# Reshaping an antibody Fv against a bacterial DM2 domain-containing protein

The target is a bacterial DM2 domain-containing protein, or possibly one domain of it.

Target sequence: MKRKPNPAFMKPMTPSAALAAVVGAKPIPRTEVTKKIWAYIKKNDLQDSKNRRNINADDKLKPVFGGKKQVSMFEMTKLVNNHLS

Starting Fv, with each chain numbered sequentially: VH: QVQLVQSGAEVKKPGSSVKVSCKASGGTFIKYPISWVRQAPGQGLEYLGEVNPRSGKANYNKKFKGRVTITADKSTSTAYMELSSLRSEDTAVYYCARPSDDDYGIGGALAYWGQGTMVTVSS VL: DVVMTQSPLSLPVTLGQPASISCRSSQSVVDALGVYGLNWFQQRPGQSPRRLIYKASDRDSGVPDRFSGSGSGTDFTLKISRVEAEDVGVYYCMQGLELPVTFGQGTKLEIK

This is the structural model for those sequences.
């Protein structure tokens, strides 16, 4: 059995309407949100060609990114976290 | 299956430069960064930097800024690391490495490693 | 730069017994969504490093389940439940959340 991350990150969290367009509306842990977000980014080729540590917003991610066209992957986790309650 | 094959051992004099190659196969070359890590004899691992093969843009450890150049050639699926103004303390095995699909593009980026290239700097 | 500190640096172990290696980071290596940029590598004598663990606790492909990673915040542990002869080598922790990527000093595991 793998050791779980900090229990606070395992609590199911409800995505906002904007985030739900990417990860679904079902309450899920932050760790699952991470998996779904990165699956979406890879499927849609949203890592910046000049610096793959930066994520480009498509139509669905732009509201999650507060209207920004590009954010760092570290900034993205903060923005996505703000869309969870 | 991902494979990273590096160029052969080099013996260099102080003040010269060396360029090590890393040919990737078994995956999509332009999708993932190629990182470079070195290890002096009997010592630990030290990160040099990485290149995004799609753009050719590199990020460097500031400790080596000005002496290291990391590049990629999409047509041959090969990354290069060049270290200039060589000193005896640059004697090390130089490795290339890249992430797997499961790494989420962060944190866990060094899933596959080349075999290493010994660079010896001596007078 | 994030400093990674391993202990012990030398770890003699009897075959079949457990081994435990600690890694401490100078700052948190977890992102806002709870993903740890903490990795463990094994380097057998004369070989390239091999990744064992990523995201603090996830085993890489082909890694035996006797290897496990745990920890949170700044304190992390690699455990080997039953040391085998093939486990001889140097073990490194690494953080990849902040650039530059930084490694611990290494822990040399030996059979006594």
């Amino acid at each position: 059995m793998k050791r779980k991350p900090n229990p606070a990150f395992m609590k199911p969290m409800t995505p906002s309407a904007a985030l739900a367009a990417v990860v679904g509306a079902k309450p899920i842990p932050r760790t699952e949100v991470t998996k779904k977000i990165w699956a979406y980014i890879k499927k849609n080729d949203l890592q910046d060609s000049k610096n793959r540590r930066n994520i480009n917003a498509d139509d669905k991610l732009k509201p999650v990114f507060g209207g920004k066209k590009q954010v760092s992957m570290f900034e993205m986790t903060k923005l996505v976290n703000n869309h969870l309650s | 299956q991902v494979q990273l094959v590096q160029s052969g051992a080099e013996v260099k004099k102080p003040g010269s430069s060396v360029k090590v190659s890393c040919k990737a196969s078994g995956g999509t070359f332009i999708k993932y960064p190629i990182s470079w890590v070195r290890q002096a004899p009997g010592q630990g691992l030290e990160y040099l930097g990485e290149v995004n093969p799609r753009s050719g843009k590199a990020n460097y450890n500031k400790k080596f800024k000005g002496r290291v150049t990391i590049t990629a050639d999409k047509s041959t699926s090969t990354a290069y690391m060049e270290l200039s103004s060589l000193r005896s303390e640059d004697t090390a095995v130089y490795y290339c490495a890249r992430p797997s699909d499961d790494d989420y593009g962060i944190g866990g980026a060094l899933a596959y490693w080349g075999q290493g290239t010994m660079v010896t700097v001596s007078s | 730069d994030v400093v990674m500190t391993q202990s012990p640096l030398s770890l003699p172990v009897t075959l079949g017994q457990p081994a435990s290696i600690s890694c401490r980071s100078s700052q948190s290596v977890v992102d806002a969504l709870g993903v740890y940029g903490l990795n463990w590598f094994q380097q057998r004598p004369g070989q390239s490093p091999r990744r064992l663990i990523y995201k603090a606790s996830d085993r890489d492909s082909g890694v035996p389940d006797r290897f496990s990673g745990s920890g949170s915040g700044t304190d992390f542990t690699l455990k080997i439940s039953r040391v085998e002869a093939e486990d001889v080598g140097v073990y490194y922790c690494m953080q990849g959340l902040e650039l530059p990527v930084t490694f611990g000093q290494g822990t040399k595991l030996e059979i006594k």

Nothing here is measured: every structure and every effect on binding is a model's prediction.

## CDR-H2 and CDR-L1

The first variant swaps R to N at VH position 54, S to W at VH position 55 and L to Y at VL position 33. Next to the starting sequence, it is predicted to bind worse. Originally, VH R54 forms a salt bridge with target D45, VH S55 hydrogen-bonds to the backbone of target S49, and VL L33 rests against target T77, V80 and N81. The variant cannot be placed reliably, so which of these contacts suffers is unknown. The starting design remains the parent sequence.

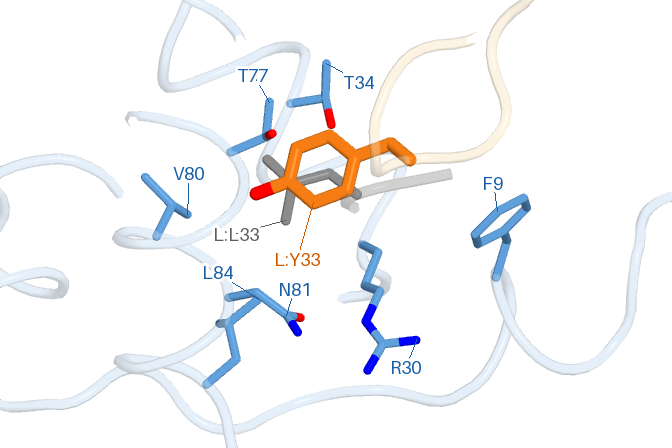
L to Y at VL position 33, with the old side chain gray, the new one orange, and target residues including T77, V80 and N81 blue. Each close-up shows one of several predicted models, with close polar atoms joined by dashes; a bond that most other predictions lack is treated as absent in the text.

The next swaps are all in VL: L to V at position 33, D to E at position 58 and G to P at position 96. Introduced into this binder, they are a predicted setback. In the parent sequence, VL D58 has no lasting target contact and VL G96 only grazes target R53. Valine may reach the target helix less well than leucine, or proline may distort CDR-L3, but the modelled complex is too uncertain to say.

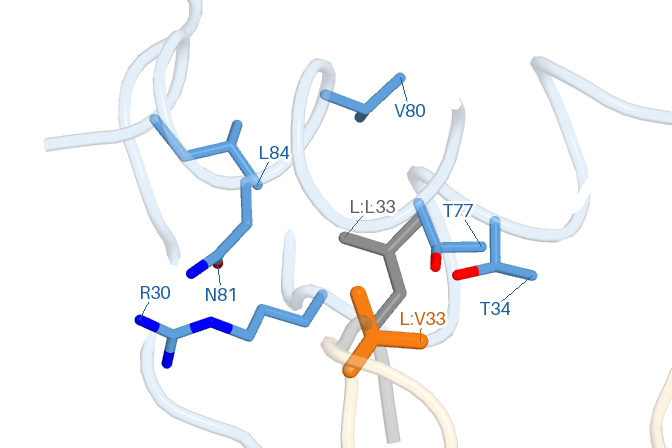
L to V at VL position 33, beside target T77, V80 and N81.

Another variant pairs N to Y at VH position 52 with L to S at VL position 33. Against the target, this makes for a worse predicted binder. VH N52 normally hydrogen-bonds to the backbone of target S49 and leans on target R52. Tyrosine adds bulk there, while serine removes most of leucine's nonpolar surface. No dependable binding mode emerges, and either swap could be responsible.

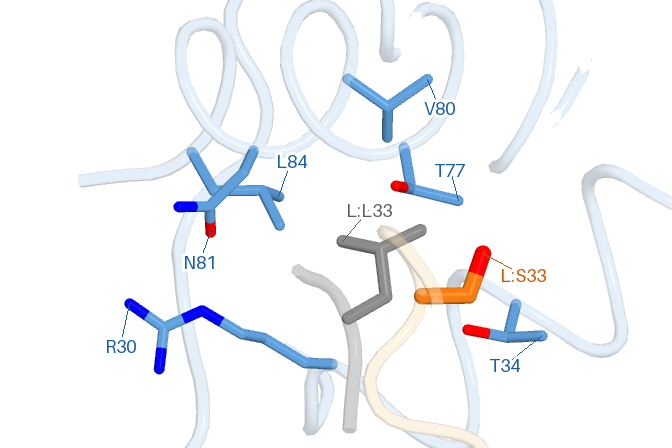
L to S at VL position 33, overlaid on the earlier pose near target T77, V80 and N81.

## CDR-H3 and CDR-L3 near target R53

This variant swaps G to E at VH position 108 and E to Q at VL position 98. Next to the parent sequence, it is predicted to bind better. Neither old residue holds a steady contact, whereas VH E108 forms a salt bridge with target R53 and VL Q98 brushes the same arginine. The new charge pair is a plausible cause, though the swaps are not tested separately. Both enter the parent sequence.

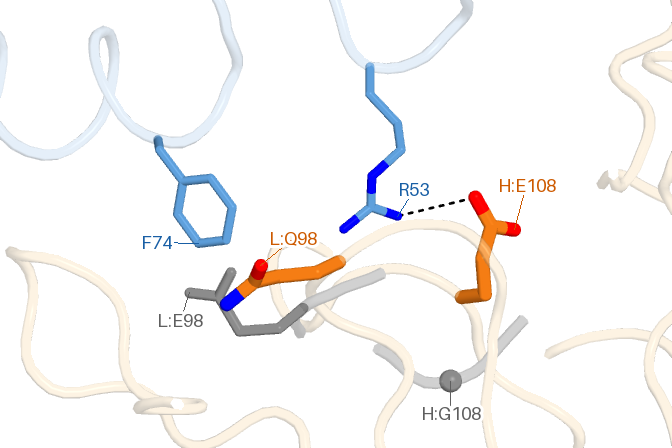
G to E at VH position 108 and E to Q at VL position 98, with target R53 and F74.

## CDR-L1, CDR-L2 and CDR-H2

Next come L to N at VL position 33 and S to G at VL position 57. In this binder, they are a large setback for predicted binding. VL L33 lies against target R30, T77, V80 and N81 in the parent sequence, while VL S57 merely skims target K4. A polar amide probably replaces leucine's packing poorly, although no trustworthy pose confirms this.

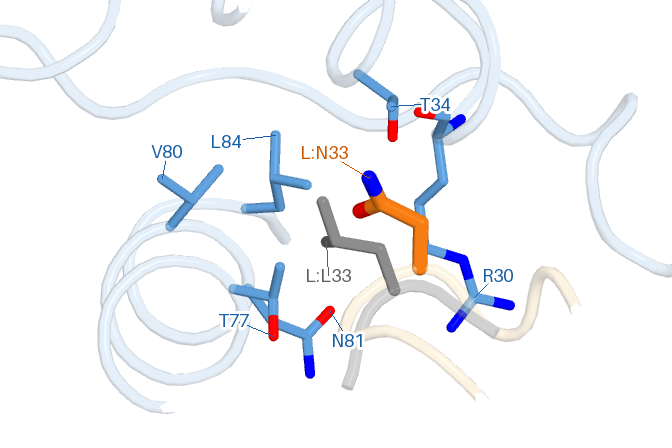
L to N at VL position 33, overlaid on the earlier pose among target R30, T77, V80 and N81.

On its own, N to K at VH position 52 makes for a far worse predicted binder. VH N52 has no stable contact in the current parent's model, and the variant's placement is uncertain, so contacts do not explain the loss. One possibility is that the long, positive lysine is repelled by nearby target R52.

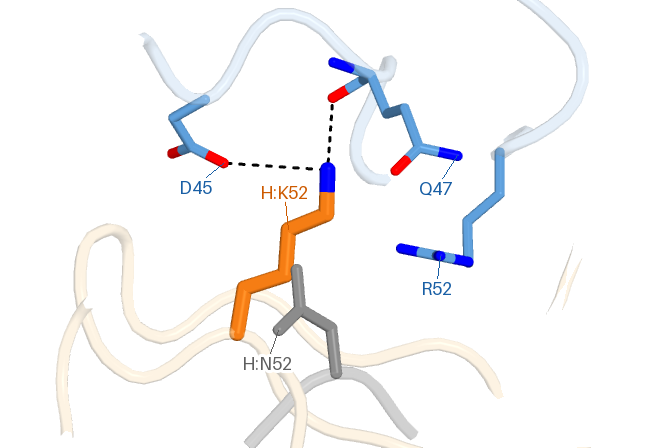
N to K at VH position 52, near target D45, Q47 and R52.

## Around target F74 and W38

The next swap is L to F at VL position 97. Compared with the parent sequence, this variant is predicted to bind far better. Both residues make a backbone hydrogen bond to target R53 and sit against target F74, so the partners are unchanged. The aromatic ring may simply fit F74 more closely than leucine does. VL F97 is carried forward.

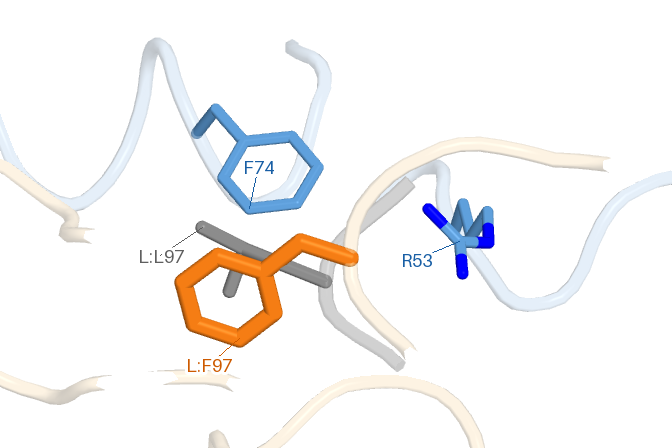
L to F at VL position 97, with target R53 and F74.

Introduced together, Y to G at VH position 104 and A to M at VL position 32 are a large predicted setback. In the parent sequence, VH Y104 covers target T34, K35 and W38, and VL A32 nestles against target T77 and K78, with a backbone hydrogen bond to T77. Glycine removes the ring, and methionine may crowd a spot that fits alanine. The model finds no convincing arrangement for the variant.

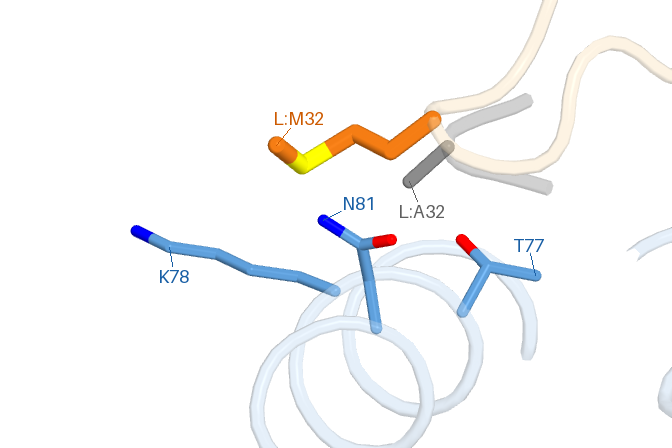
A to M at VL position 32, beside target T77, K78 and N81.

Against the target, F to I at VL position 97 makes for a far worse modelled binder. Isoleucine still meets target F74, but the backbone hydrogen bond to target R53 disappears. So do the backbone bonds from VL G96 to target R53 and from VL A32 to target T77, along with the contact between VH P33 and target R52. A new salt bridge from VH E50 to target R53 does not compensate. Branching close to the backbone may shift the loop and its neighbours.

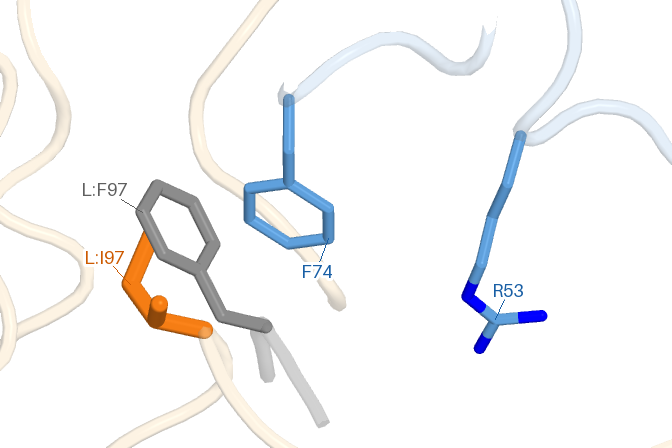
F to I at VL position 97, with target R53 and F74.

## CDR-L1 and the VH loops

This variant swaps G to R at VL position 34. Next to the parent sequence, it is expected to bind worse. Glycine hardly reaches target F9, whereas arginine lies against it, so the added contact does not explain the result. Placing a charge beside a nonpolar ring, or losing glycine's backbone freedom, may cost more than the contact gains.

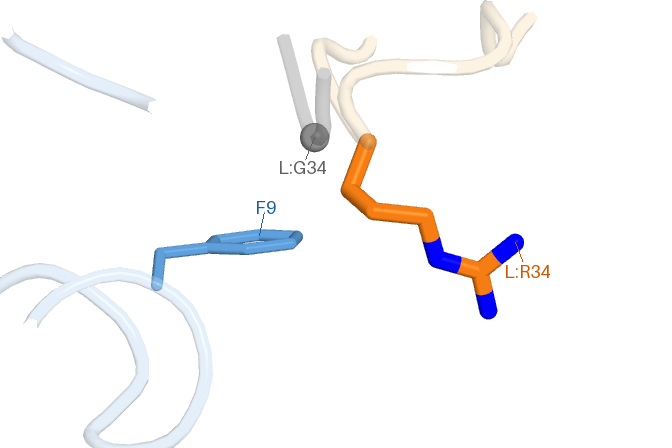
G to R at VL position 34, beside target F9.

The following variant combines S to D at VH position 55, D to E at VH position 103 and D to W at VL position 31. Introduced into this binder, they are a major computed setback. In the parent sequence, VH S55 hydrogen-bonds to the backbone of target S49, VH D103 makes a backbone hydrogen bond to target K42, and VL D31 rests on target T77. Tryptophan's bulk or the added negative charge could disturb these contacts, but without a reliable pose the cause stays open.

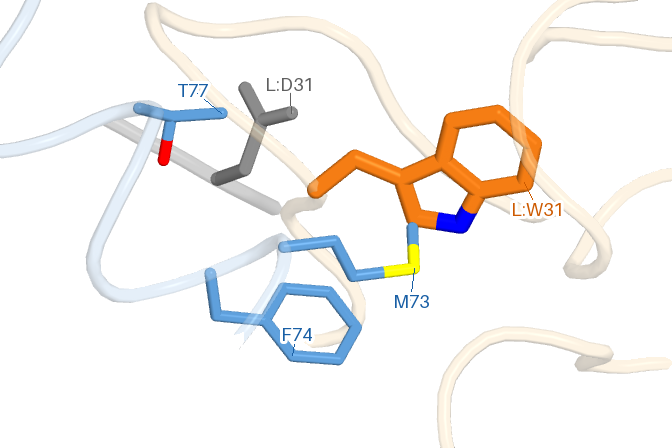
D to W at VL position 31, overlaid on the earlier pose near target M73, F74 and T77.

Against the target, G to V at VH position 105 makes for a worse predicted binder. Glycine lightly contacts target W38 and M73, while valine presses on target W38 and Q47. The loop may need glycine's small size or flexibility to sit well here.

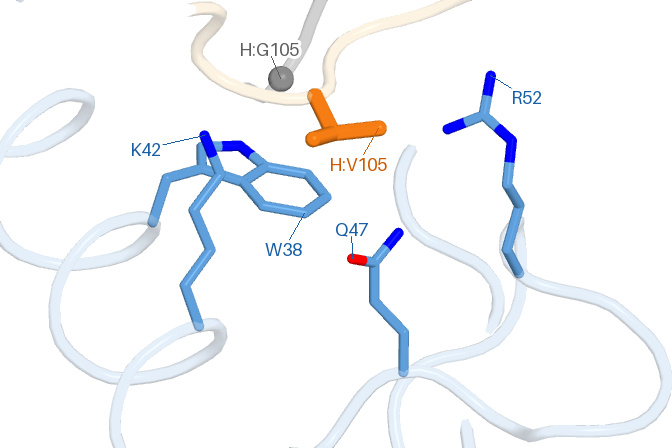
G to V at VH position 105, with the old binder overlaid on the new pose near target W38 and Q47.

## Around target S49, K50 and R52

This variant swaps K to S at VH position 57, I to P at VH position 106 and V to Y at VL position 101. Next to the parent sequence, it is predicted to bind better. VH S57 settles against target K50, which the lysine only grazed. From positions that lacked steady contacts in the parent, VH P106 now meets target M73 and VL Y101 brushes target R53.

Elsewhere, VH R54 regains its salt bridge with target D45 and VL L33 reaches target T34, while VH E108 loses its bridge to target R53. Less repulsion near target K50 and a stiffer CDR-H3 are both plausible contributors, but neither is isolated. All three swaps join the parent sequence.

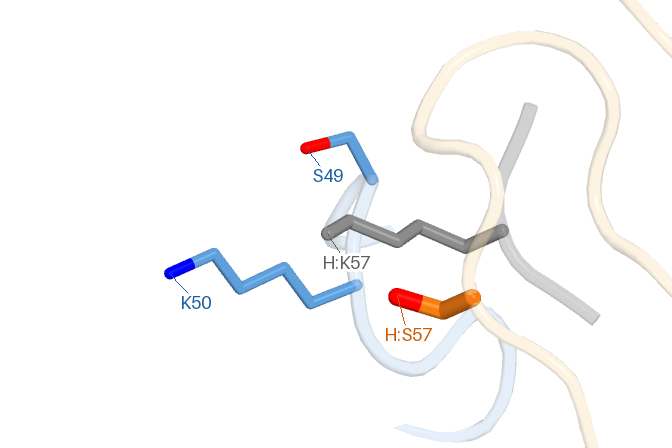
K to S at VH position 57, beside target S49 and K50.

Next are N to Q at VH position 52, D to T at VL position 31 and G to Y at VL position 34. In this binder, they are a predicted setback. VH Q52 stays against target R52 but loses the hydrogen bond to target S49. VL T31 keeps target T77 and adds F74, and VL Y34 lies against target F9 and R30. VH S55 and S57 gain interactions with target K50, as does VH Y104 with target T34. However, VL A32 loses its hold on target T77 and K78, suggesting that a displaced CDR-L1 outweighs the gains.

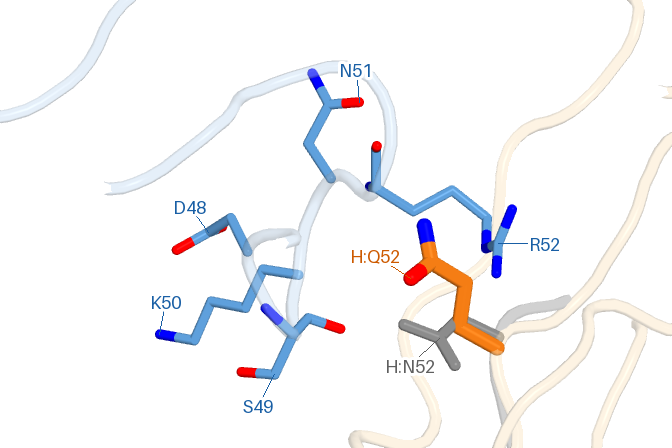
N to Q at VH position 52, beside the target loop from D48 to R52.

Against the target, N to V at VH position 52 makes for an essentially unchanged binder in the prediction. Valine keeps the contact with target R52 and gives up the hydrogen bond to the backbone of target S49. That bond therefore seems dispensable when the side chain stays compact and uncharged. The parent sequence keeps its asparagine.

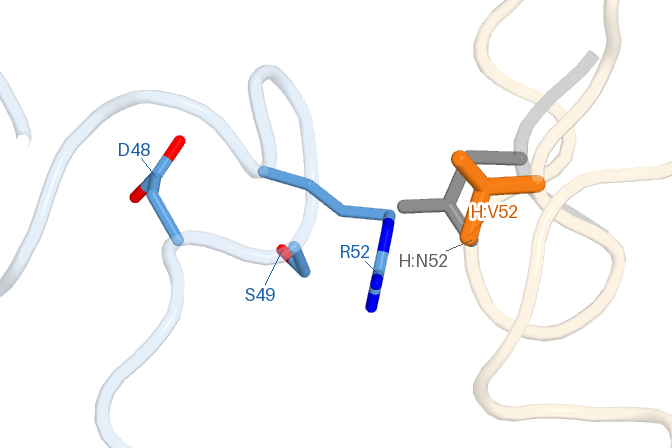
N to V at VH position 52, near target D48, S49 and R52.

## The whole interface

The best design carries S57, P106 and E108 in VH and F97, Q98 and Y101 in VL. It is predicted to bind far better than the start, with a confidently modelled interface.

Final Fv: VH: QVQLVQSGAEVKKPGSSVKVSCKASGGTFIKYPISWVRQAPGQGLEYLGEVNPRSGSANYNKKFKGRVTITADKSTSTAYMELSSLRSEDTAVYYCARPSDDDYGPGEALAYWGQGTMVTVSS VL: DVVMTQSPLSLPVTLGQPASISCRSSQSVVDALGVYGLNWFQQRPGQSPRRLIYKASDRDSGVPDRFSGSGSGTDFTLKISRVEAEDVGVYYCMQGFQLPYTFGQGTKLEIK

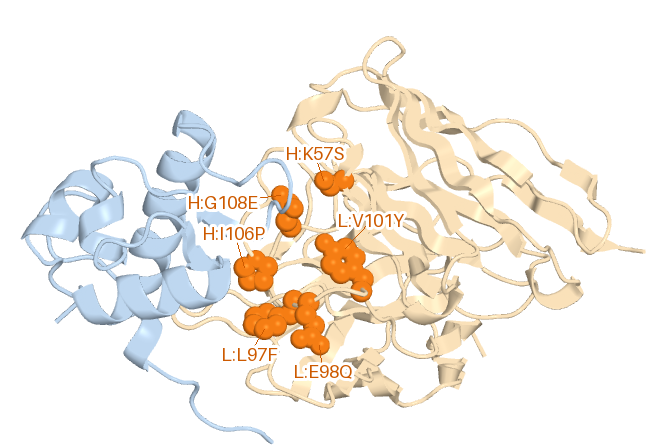
The final complex, with the target pale blue, the binder pale orange and side chains that differ from the start shown as orange spheres.

The predictions most clearly favor an aromatic ring at VL position 97 against target F74, where phenylalanine far outperforms leucine and isoleucine. Along the target helix from T77 to N81, they favor keeping VL D31, a small VL A32 and a nonpolar VL L33, and over target K35 and W38, the ring of VH Y104. The evidence for these four comes only from combined swaps.

Facing the target's basic K50, R52 and R53, the predictions favor a compact, neutral residue at VH position 52. The favored combinations also include serine at VH position 57 and an acid at VH position 108, which pairs with target R52 in the final model. VH R54 pairs with target D45, VH S55 bonds to target S49, and VH P106 rests on target M73.

The predictions argue against lysine at VH position 52, isoleucine at VL position 97, and larger residues in place of VL G34 or VH G105, where added contact comes with weaker computed binding.